Biochemist: The target is an SMI1/KNR4 family protein from Acinetobacter: MPFPLDEKFITAAEQQLGFTFPKKYKAKMQIENGGEFGISFSDEYEDGDDIEPWWLFSFQDTSDVKRTKRTMNHLIAENKTIREIEGFPENSIAIAYNHTGDYLLMRAEESLQLSEEIYLRRHEYSDFISLAANSIEDFLAQ

The starting minibinder is: PPPFPSLSPIVLLAAFIVLASFLDRAERRGGGPFDHAYEELDRLYAELQRQGIDPEEYEDEYEDEDEDDEEVERQFRAVMRRLRAA

Predicted starting complex, target first:
């Protein structure tokens, strides 16, 4: 189970990335830094057979050794590699991943403010991005 | 120049503990080979020694009661990825 997170680590990540995270996302991450969840993307097939596990990237938390160990795969470190993928959307930050290399993204348009909306990028085609939810709260309630 | 210029001392220590803990478990279960991971462990140890940090003083951190094998492996893979990026 993920740990609560001091806001200072989110602020540090914003300063490193040059983006500002949306309010609902920051509120969620302060309560629970990361987490695992199951998402169904297909209602056309069968009941319950399309639940797909997803993991939120955590923010780096260096409060102590235990938290540092648990947040080794933090959002900043992972995005350094992910954003180098050919065709990865500009001004976008990956916030979650699954087993098949798909990502959930937040996007900034003209400002450096990342969206409340959550977008899905499938690994099969780099340019195909679809709206997954209107916010992290709506996404996790699914 | 330091071999891990982008990693702070607490991150270096945590990375060492993660690698050491994973490799100890993997060898007991007959896993391997992990030659590259052992090379990184040696590099981390040398850097910690250079900084005056003794990872043996943190032995209580090698076992985490809330970690299962899947979590330990996830941490290991994350460390290896971060060491390659550093």
């Amino acid at each position: 189970m993920p740990f609560p997170l001091d806001e200072k680590f989110i602020t540090a990540a914003e300063q490193q990335l040059g983006f500002t995270f949306p309010k609902k996302y920051k509120a969620k991450m302060q309560i629970e830094n990361g987490g695992e969840f199951g998402i169904s993307f297909s209602d056309e097939y069968e009941d319950g057979d399309d639940i797909e596990p997803w993991w939120l990237f955590s923010f780096q938390d260096t409060s102590d050794v235990k938290r540092t160990k648990r947040t080794m795969n933090h959002l900043i470190a992972e995005n350094k590699t992910i954003r180098e993928i050919e065709g990865f959307p500009e001004n976008s930050i990956a916030i979650a991943y699954n087993h098949t290399g798909d990502y959930l993204l937040m996007r900034a348009e003209e400002s450096l403010q990342l969206s409340e909306e959550i977008y899905l990028r499938r690994h099969e085609y780099s340019d195909f991005i679809s709206l997954a939810a209107n916010s992290i709260e709506d996404f996790l309630a699914q | 120049p330091p071999p891990f210029p982008s990693l702070s001392p607490i991150v270096l220590l945590a990375a060492f503990i993660v690698l050491a803990s994973f490799l100890d478990r993997a060898e007991r279960r007959g896993g391997g080979p992990f030659d590259h991971a052992y090379e990184e462990l040696d590099r981390l140890y040398a850097e910690l020694q250079r900084q005056g940090i003794d990872p043996e003083e943190y032995e209580d951190e090698y076992e985490d009661e809330d970690e299962d094998d899947e979590e330990v492996e996830r941490q290991f893979r994350a460390v290896m990825r971060r060491l390659r990026a550093a």

Structural biologist: Structures and outcomes here are computed rather than measured, with each substitution's effect inferred from a predicted interface.

Biochemist: Which way does predicted binding move with A to L at binder position 15?

Structural biologist: Downward. Alanine only grazes target M72. Leucine packs against it, but contacts elsewhere disappear, including binder E61's backbone hydrogen bond to target K69. The extra bulk may shift the fit.

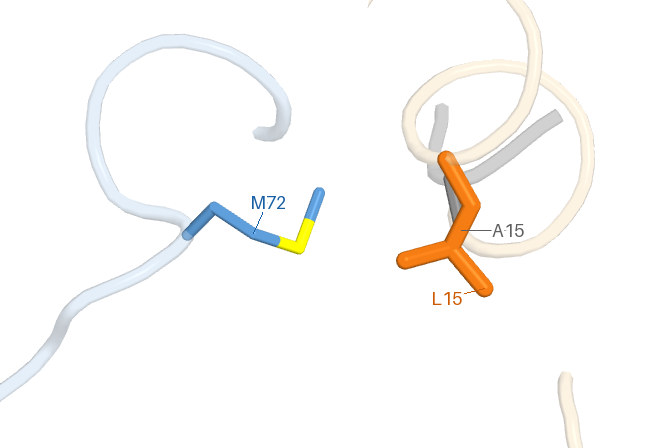
A to L at position 15 beside target M72, with the old side chain gray, the new one orange and target residues blue. Dashes in these pictures mark polar contacts in a single prediction; the description keeps to bonds found in a majority of the models.

Biochemist: Does the candidate with E to S at position 59 lose predicted affinity?

Structural biologist: No, it is preserved. Neither residue makes a lasting target contact from this spot in helix 3. A tie leaves the parent, our best design so far, in place.

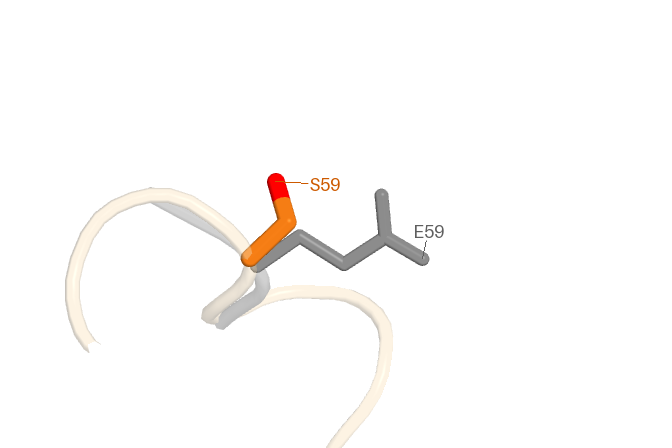
E to S at position 59, with no target residue close enough to draw.

Biochemist: Does V to Y at position 18 undermine the parent's predicted binding?

Structural biologist: Yes, severely. This helix 1 valine rests against target K69, while the tyrosine candidate cannot be placed reliably. The ring may be too large.

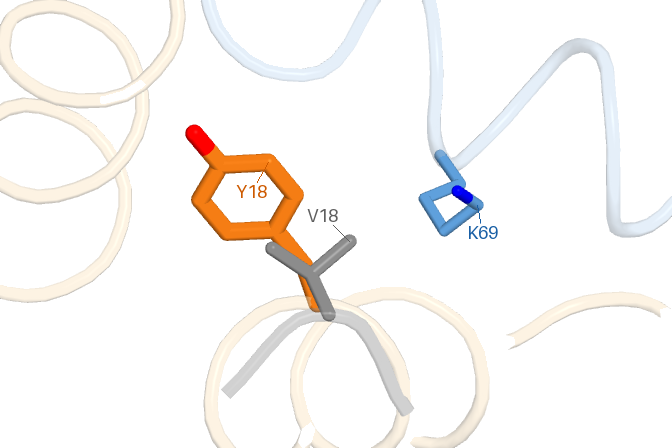
V to Y at position 18, beside target K69.

Biochemist: With A to G at position 15, would the binder be expected to lose grip?

Structural biologist: No, its modelled grip stays about the same. Both residues just brush target M72, while contacts elsewhere rearrange. Given the leucine result, this helix 1 site seems to prefer small residues.

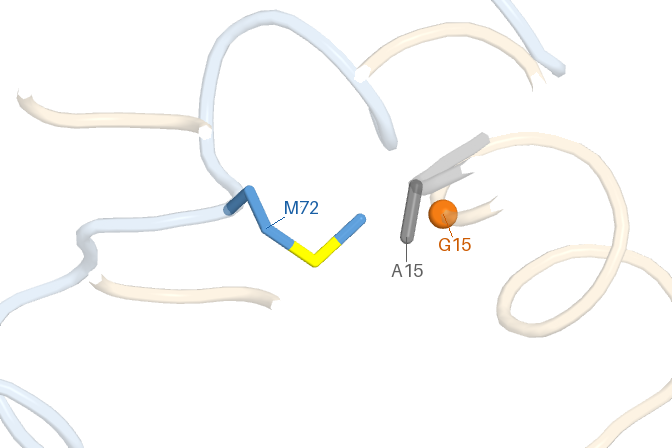
A to G at position 15, beside target M72.

Biochemist: Where do Y to I at position 58, R to E at 74 and Q to H at 75 push predicted binding?

Structural biologist: Downward. Position 58 loses its packing against target V65, and 74 its faint contact with target W55 and Y97. Histidine, like glutamine, merely skims target K69 and R70. No substitution can be blamed alone.

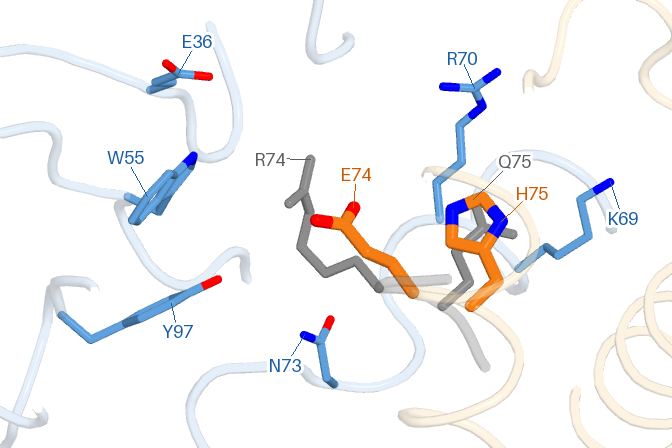
Q to H at position 75 and R to E at 74, near target W55, K69, R70 and Y97.

Biochemist: Which way does modelled binding move with V to A at position 11, E to D at 67 and Q to W at 75?

Structural biologist: Upward, making this the parent. Alanine gives up valine's packing against target T68. However, the loop aspartate forms salt bridges with target K69 and R70, and the helix 4 tryptophan packs against both and M72, where their predecessors made only glancing contact. Either gain could contribute.

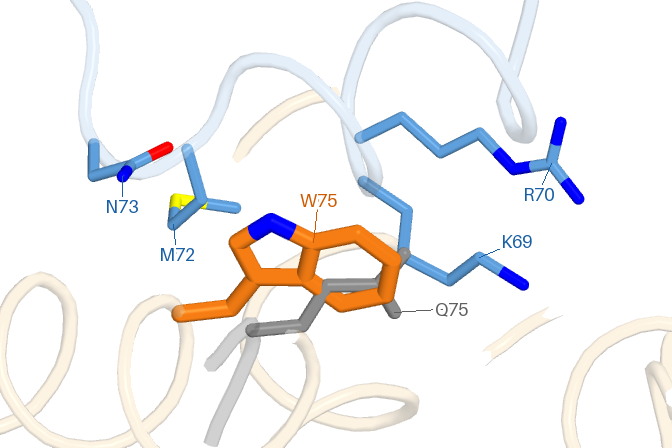
Q to W at position 75, with target K69, R70, M72 and N73.

Biochemist: Is predicted affinity lost with A to E at position 15, I to W at 17 and D to Y at 64?

Structural biologist: Yes, a great deal, and no reliable binding arrangement emerges. In the parent, binder D64 pairs with target K66, K69 and R70, while binder A15 and I17 make slight contact. Lost charge or crowding along helix 1 could be responsible.

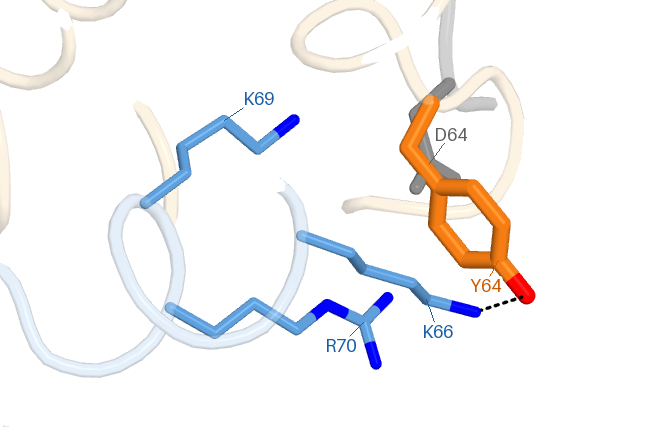
D to Y at position 64, with target K66, K69 and R70.

Biochemist: Does D to E at position 67 undermine the parent's modelled binding?

Structural biologist: No, it builds on it and is kept. The restored glutamate retains the salt bridges to target K69 and R70 and adds packing against R70, plausibly through its longer reach. Binder E61 also gains a bridge to target K66, while binder D64 loses its bridge to K69.

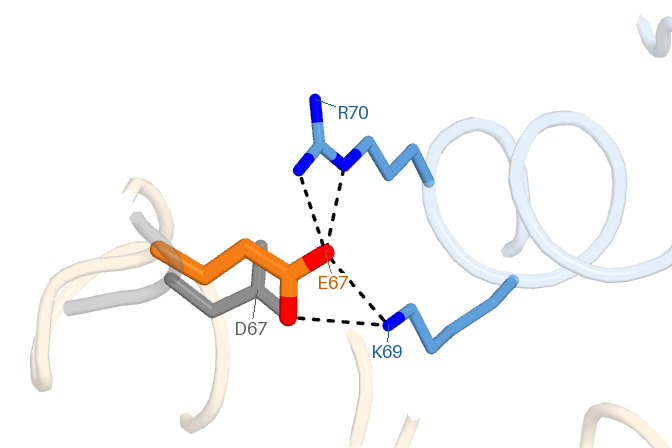
D to E at position 67, with target K69 and R70.

Biochemist: Would V to A at position 79 be expected to loosen the grip?

Structural biologist: No, the predicted grip holds. Alanine still reaches target M72 from helix 4, so valine's branches seem dispensable. The parent stays.

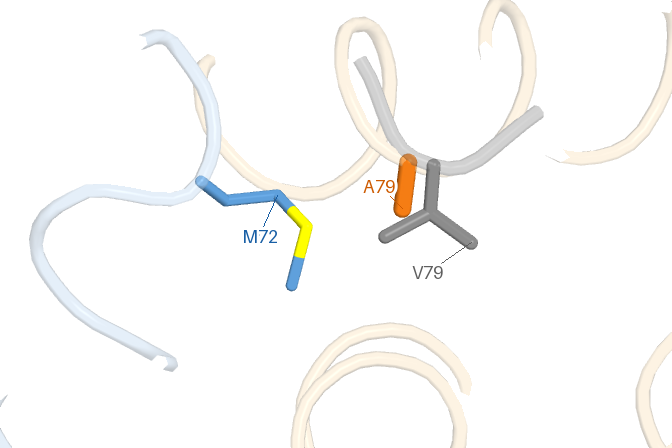
V to A at position 79, beside target M72.

Biochemist: In which direction does E to L at position 61 push computed binding?

Structural biologist: Nowhere much. This helix 3 residue loses its salt bridges to target K66 and K69, but keeps its K66 packing and backbone hydrogen bond to K69. Leucine's new hydrophobic contact with target V65 may compensate.

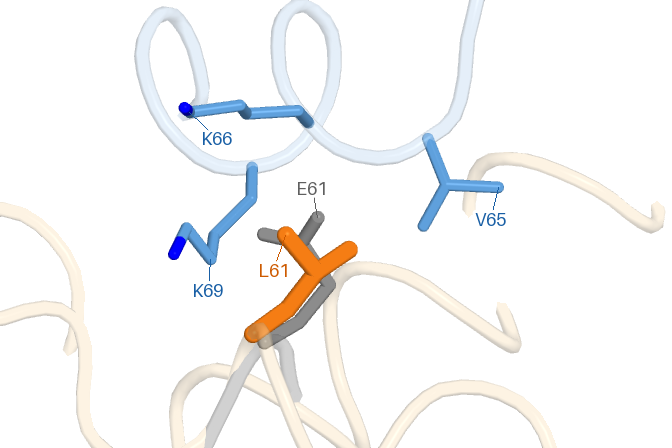
E to L at position 61, with target V65, K66 and K69.

Biochemist: Which way does predicted binding move with R to F at position 74?

Structural biologist: Sharply downward. In this parent, the helix 4 arginine lies against target W55 and Y97 and hydrogen-bonds to Y97. Phenylalanine holds no stable contact, suggesting that this aromatic patch suits a long, positive hydrogen-bond donor.

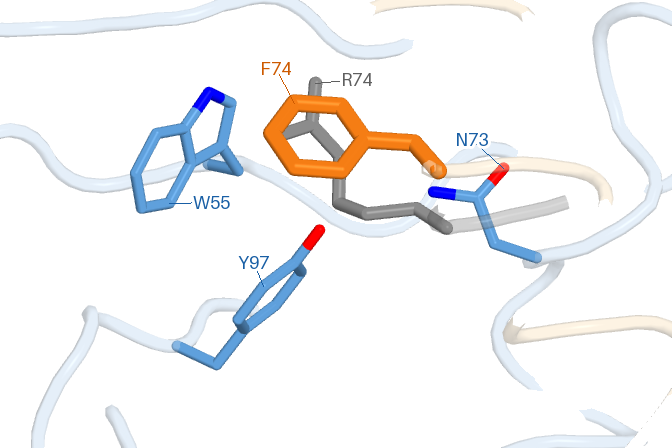
R to F at position 74, with target W55, N73 and Y97.

Biochemist: Does the candidate with A to L at position 14 lose modelled affinity?

Structural biologist: Yes, heavily. Alanine nestles against target T68 and K69, and with leucine the binder's placement becomes uncertain. Helix 1 probably lies too close here for a bulky side chain.

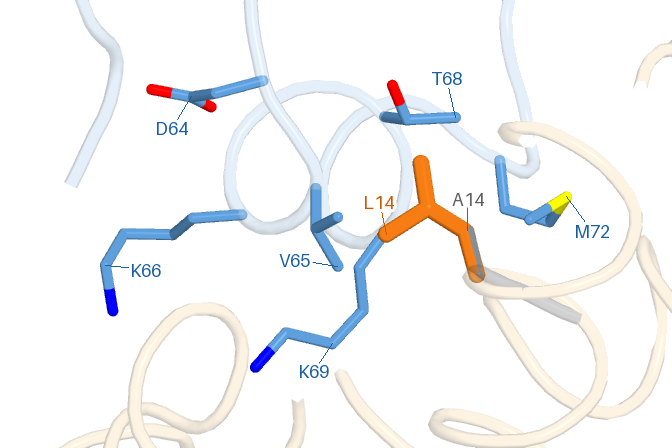
A to L at position 14, overlaid on the parent's pose, near target V65, T68, K69 and M72.

Biochemist: Do Y to G at position 58, D to E at 66 and R to Q at 74 undermine predicted binding?

Structural biologist: Yes, greatly. In the parent, Y58 meets target V65, R74 engages target W55 and Y97, and D66 grazes target R70. The candidate yields no trustworthy complex, so contacts cannot show which change matters.

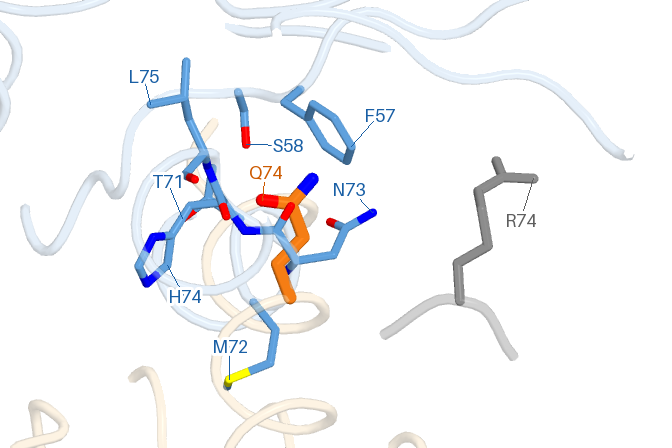
R to Q at position 74, overlaid on the parent's pose, near target residues including M72, N73 and H74.

Biochemist: With W to T at position 75, would the predicted grip loosen?

Structural biologist: Yes, by a lot. Tryptophan lies against target K69 and R70 and hydrogen-bonds to R70's backbone, whereas threonine scarcely reaches K69. Nearby salt bridges go too. The broad ring likely suits the long carbon stems of those basic residues.

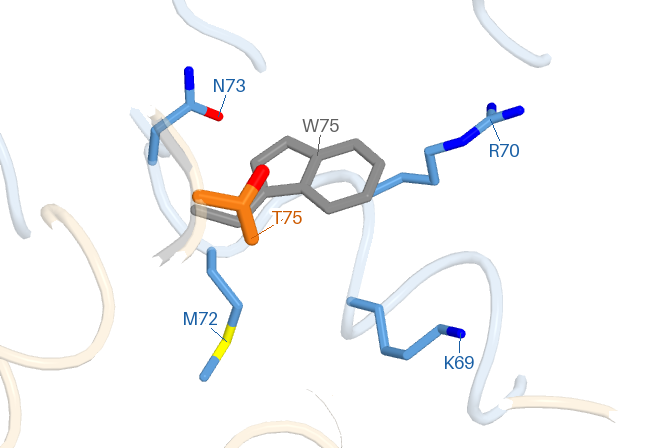
W to T at position 75, with target K69, R70, M72 and N73.

Biochemist: In which direction does R to Q at position 82 push modelled binding?

Structural biologist: Upward, giving a new parent. The helix 4 arginine has no persistent contact by this stage. Glutamine hydrogen-bonds to the backbone of target M72 and rests against target A77, so a shorter, neutral amide apparently fits better.

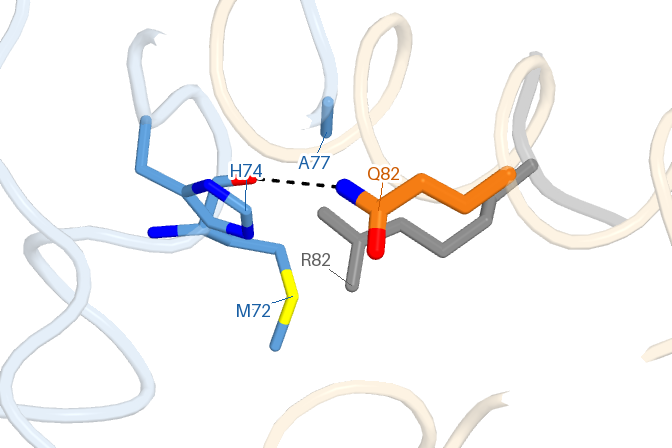
R to Q at position 82, with target M72, H74 and A77.

Biochemist: Which way does computed binding move with Y to F at position 58?

Structural biologist: It stays about flat, and tyrosine remains. Both rings pack against target V65 from helix 3, so the hydroxyl seems unnecessary.

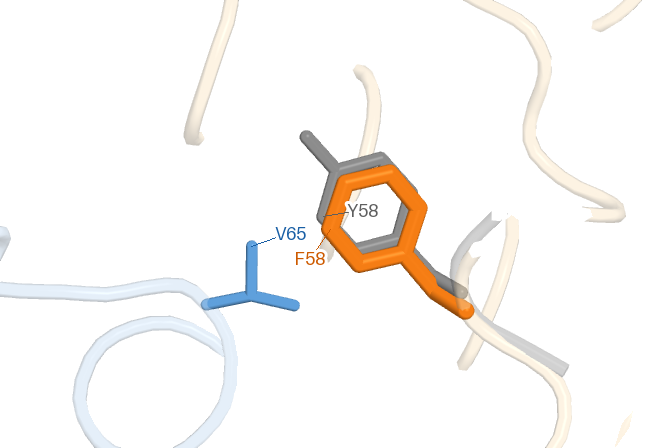
Y to F at position 58, beside target V65.

Biochemist: Does A to V at position 11 cost predicted affinity?

Structural biologist: No, it is preserved, and the parent stands. Alanine lightly touches target Q60, T68 and M72, while valine packs against M72 without clear benefit. Alanine therefore probably contributes little to the earlier combined gain.

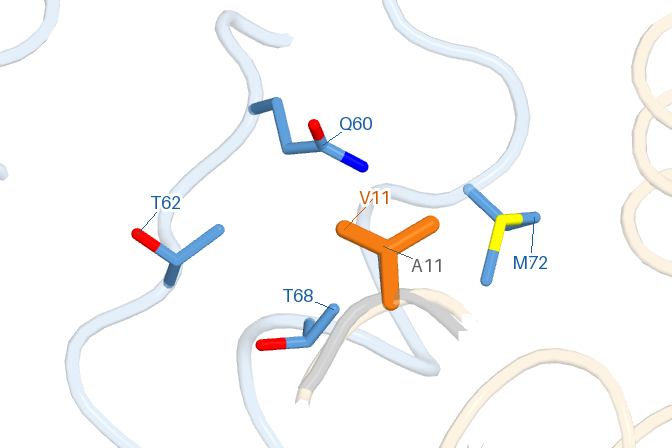
A to V at position 11, with target Q60, T62, T68 and M72.

Biochemist: Do Y to M at position 58, E to D at 70 and A to I at 78 undermine modelled binding?

Structural biologist: Yes, drastically, leaving no dependable placement. The parent's Y58 contacts target V65, its E70 brushes target H99, and its A78 sits against target N73. Isoleucine may crowd that spot, or losing the ring may matter, but neither is isolated.

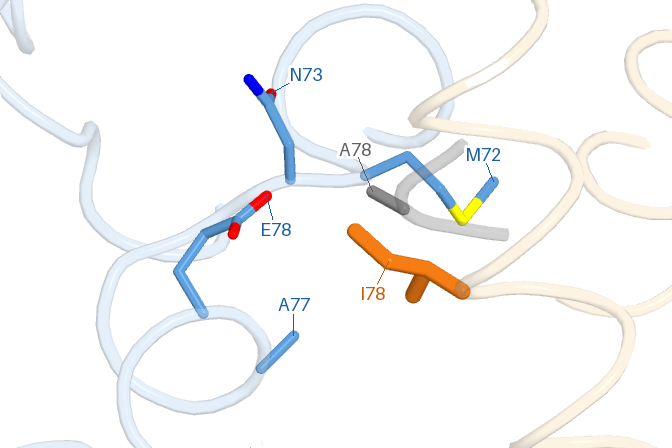
A to I at position 78, with target M72, N73, A77 and E78.

Biochemist: Would D to Y at position 64, D to L at 66 and E to Y at 70 loosen the expected grip?

Structural biologist: Yes, it is predicted to loosen. Binder Y70 gains packing against target W55 and H99 and a hydrogen bond to H99, while position 66 still only grazes target R70. But position 64 loses its salt bridges to target K66 and R70, and the lost negative charge probably outweighs the gains.

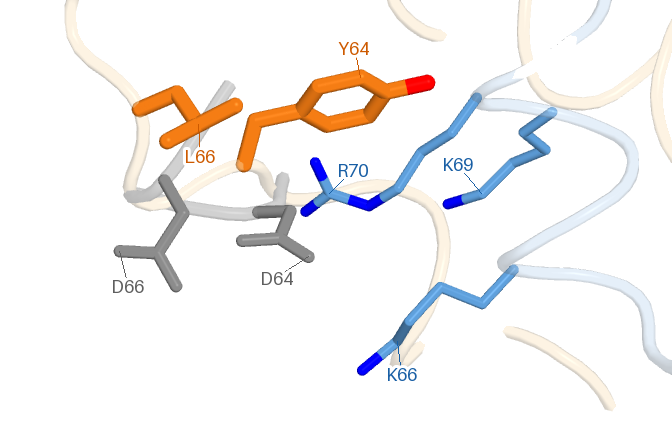
D to Y at position 64 and D to L at 66, with target K66, K69 and R70.

Biochemist: Which design comes out best overall?

Structural biologist: The one carrying V to A at position 11, Q to W at 75 and R to Q at 82. It has a confidently modelled interface and is predicted to bind far better than the start: PPPFPSLSPIALLAAFIVLASFLDRAERRGGGPFDHAYEELDRLYAELQRQGIDPEEYEDEYEDEDEDDEEVERWFRAVMRQLRAA

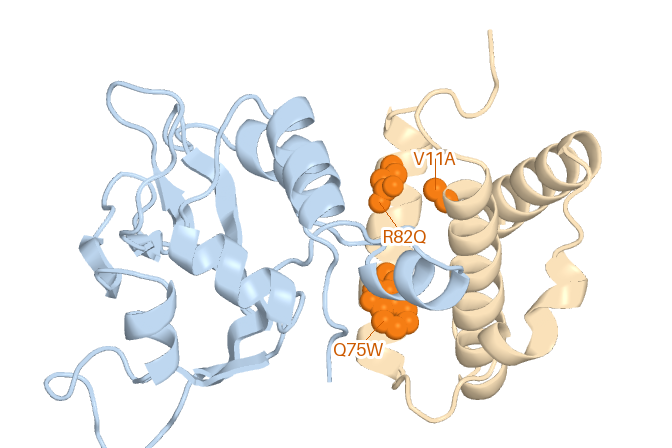
The final complex, with the target pale blue, the binder pale orange and side chains differing from the start as orange spheres.

Biochemist: What does this target want from a binder?

Structural biologist: The predictions favor acidic residues facing target K66, K69 and R70, notably binder D64 and E67, while position 61 also accepts leucine. Along helix 4, they favor arginine at 74 against target Y97, tryptophan at 75 across target K69 and R70, and glutamine at 82 reaching target M72's backbone. Binder I10 and an aromatic ring at 58 cover target V65, while positions 11 and 79 take alanine or valine.

They disfavor extra bulk at binder positions 14, 15 and 18, phenylalanine at 74 and threonine at 75. Less certainly, since the evidence comes from combined substitutions, they argue against enlarging 78, removing the ring at 58 or stripping the loop's negative charge.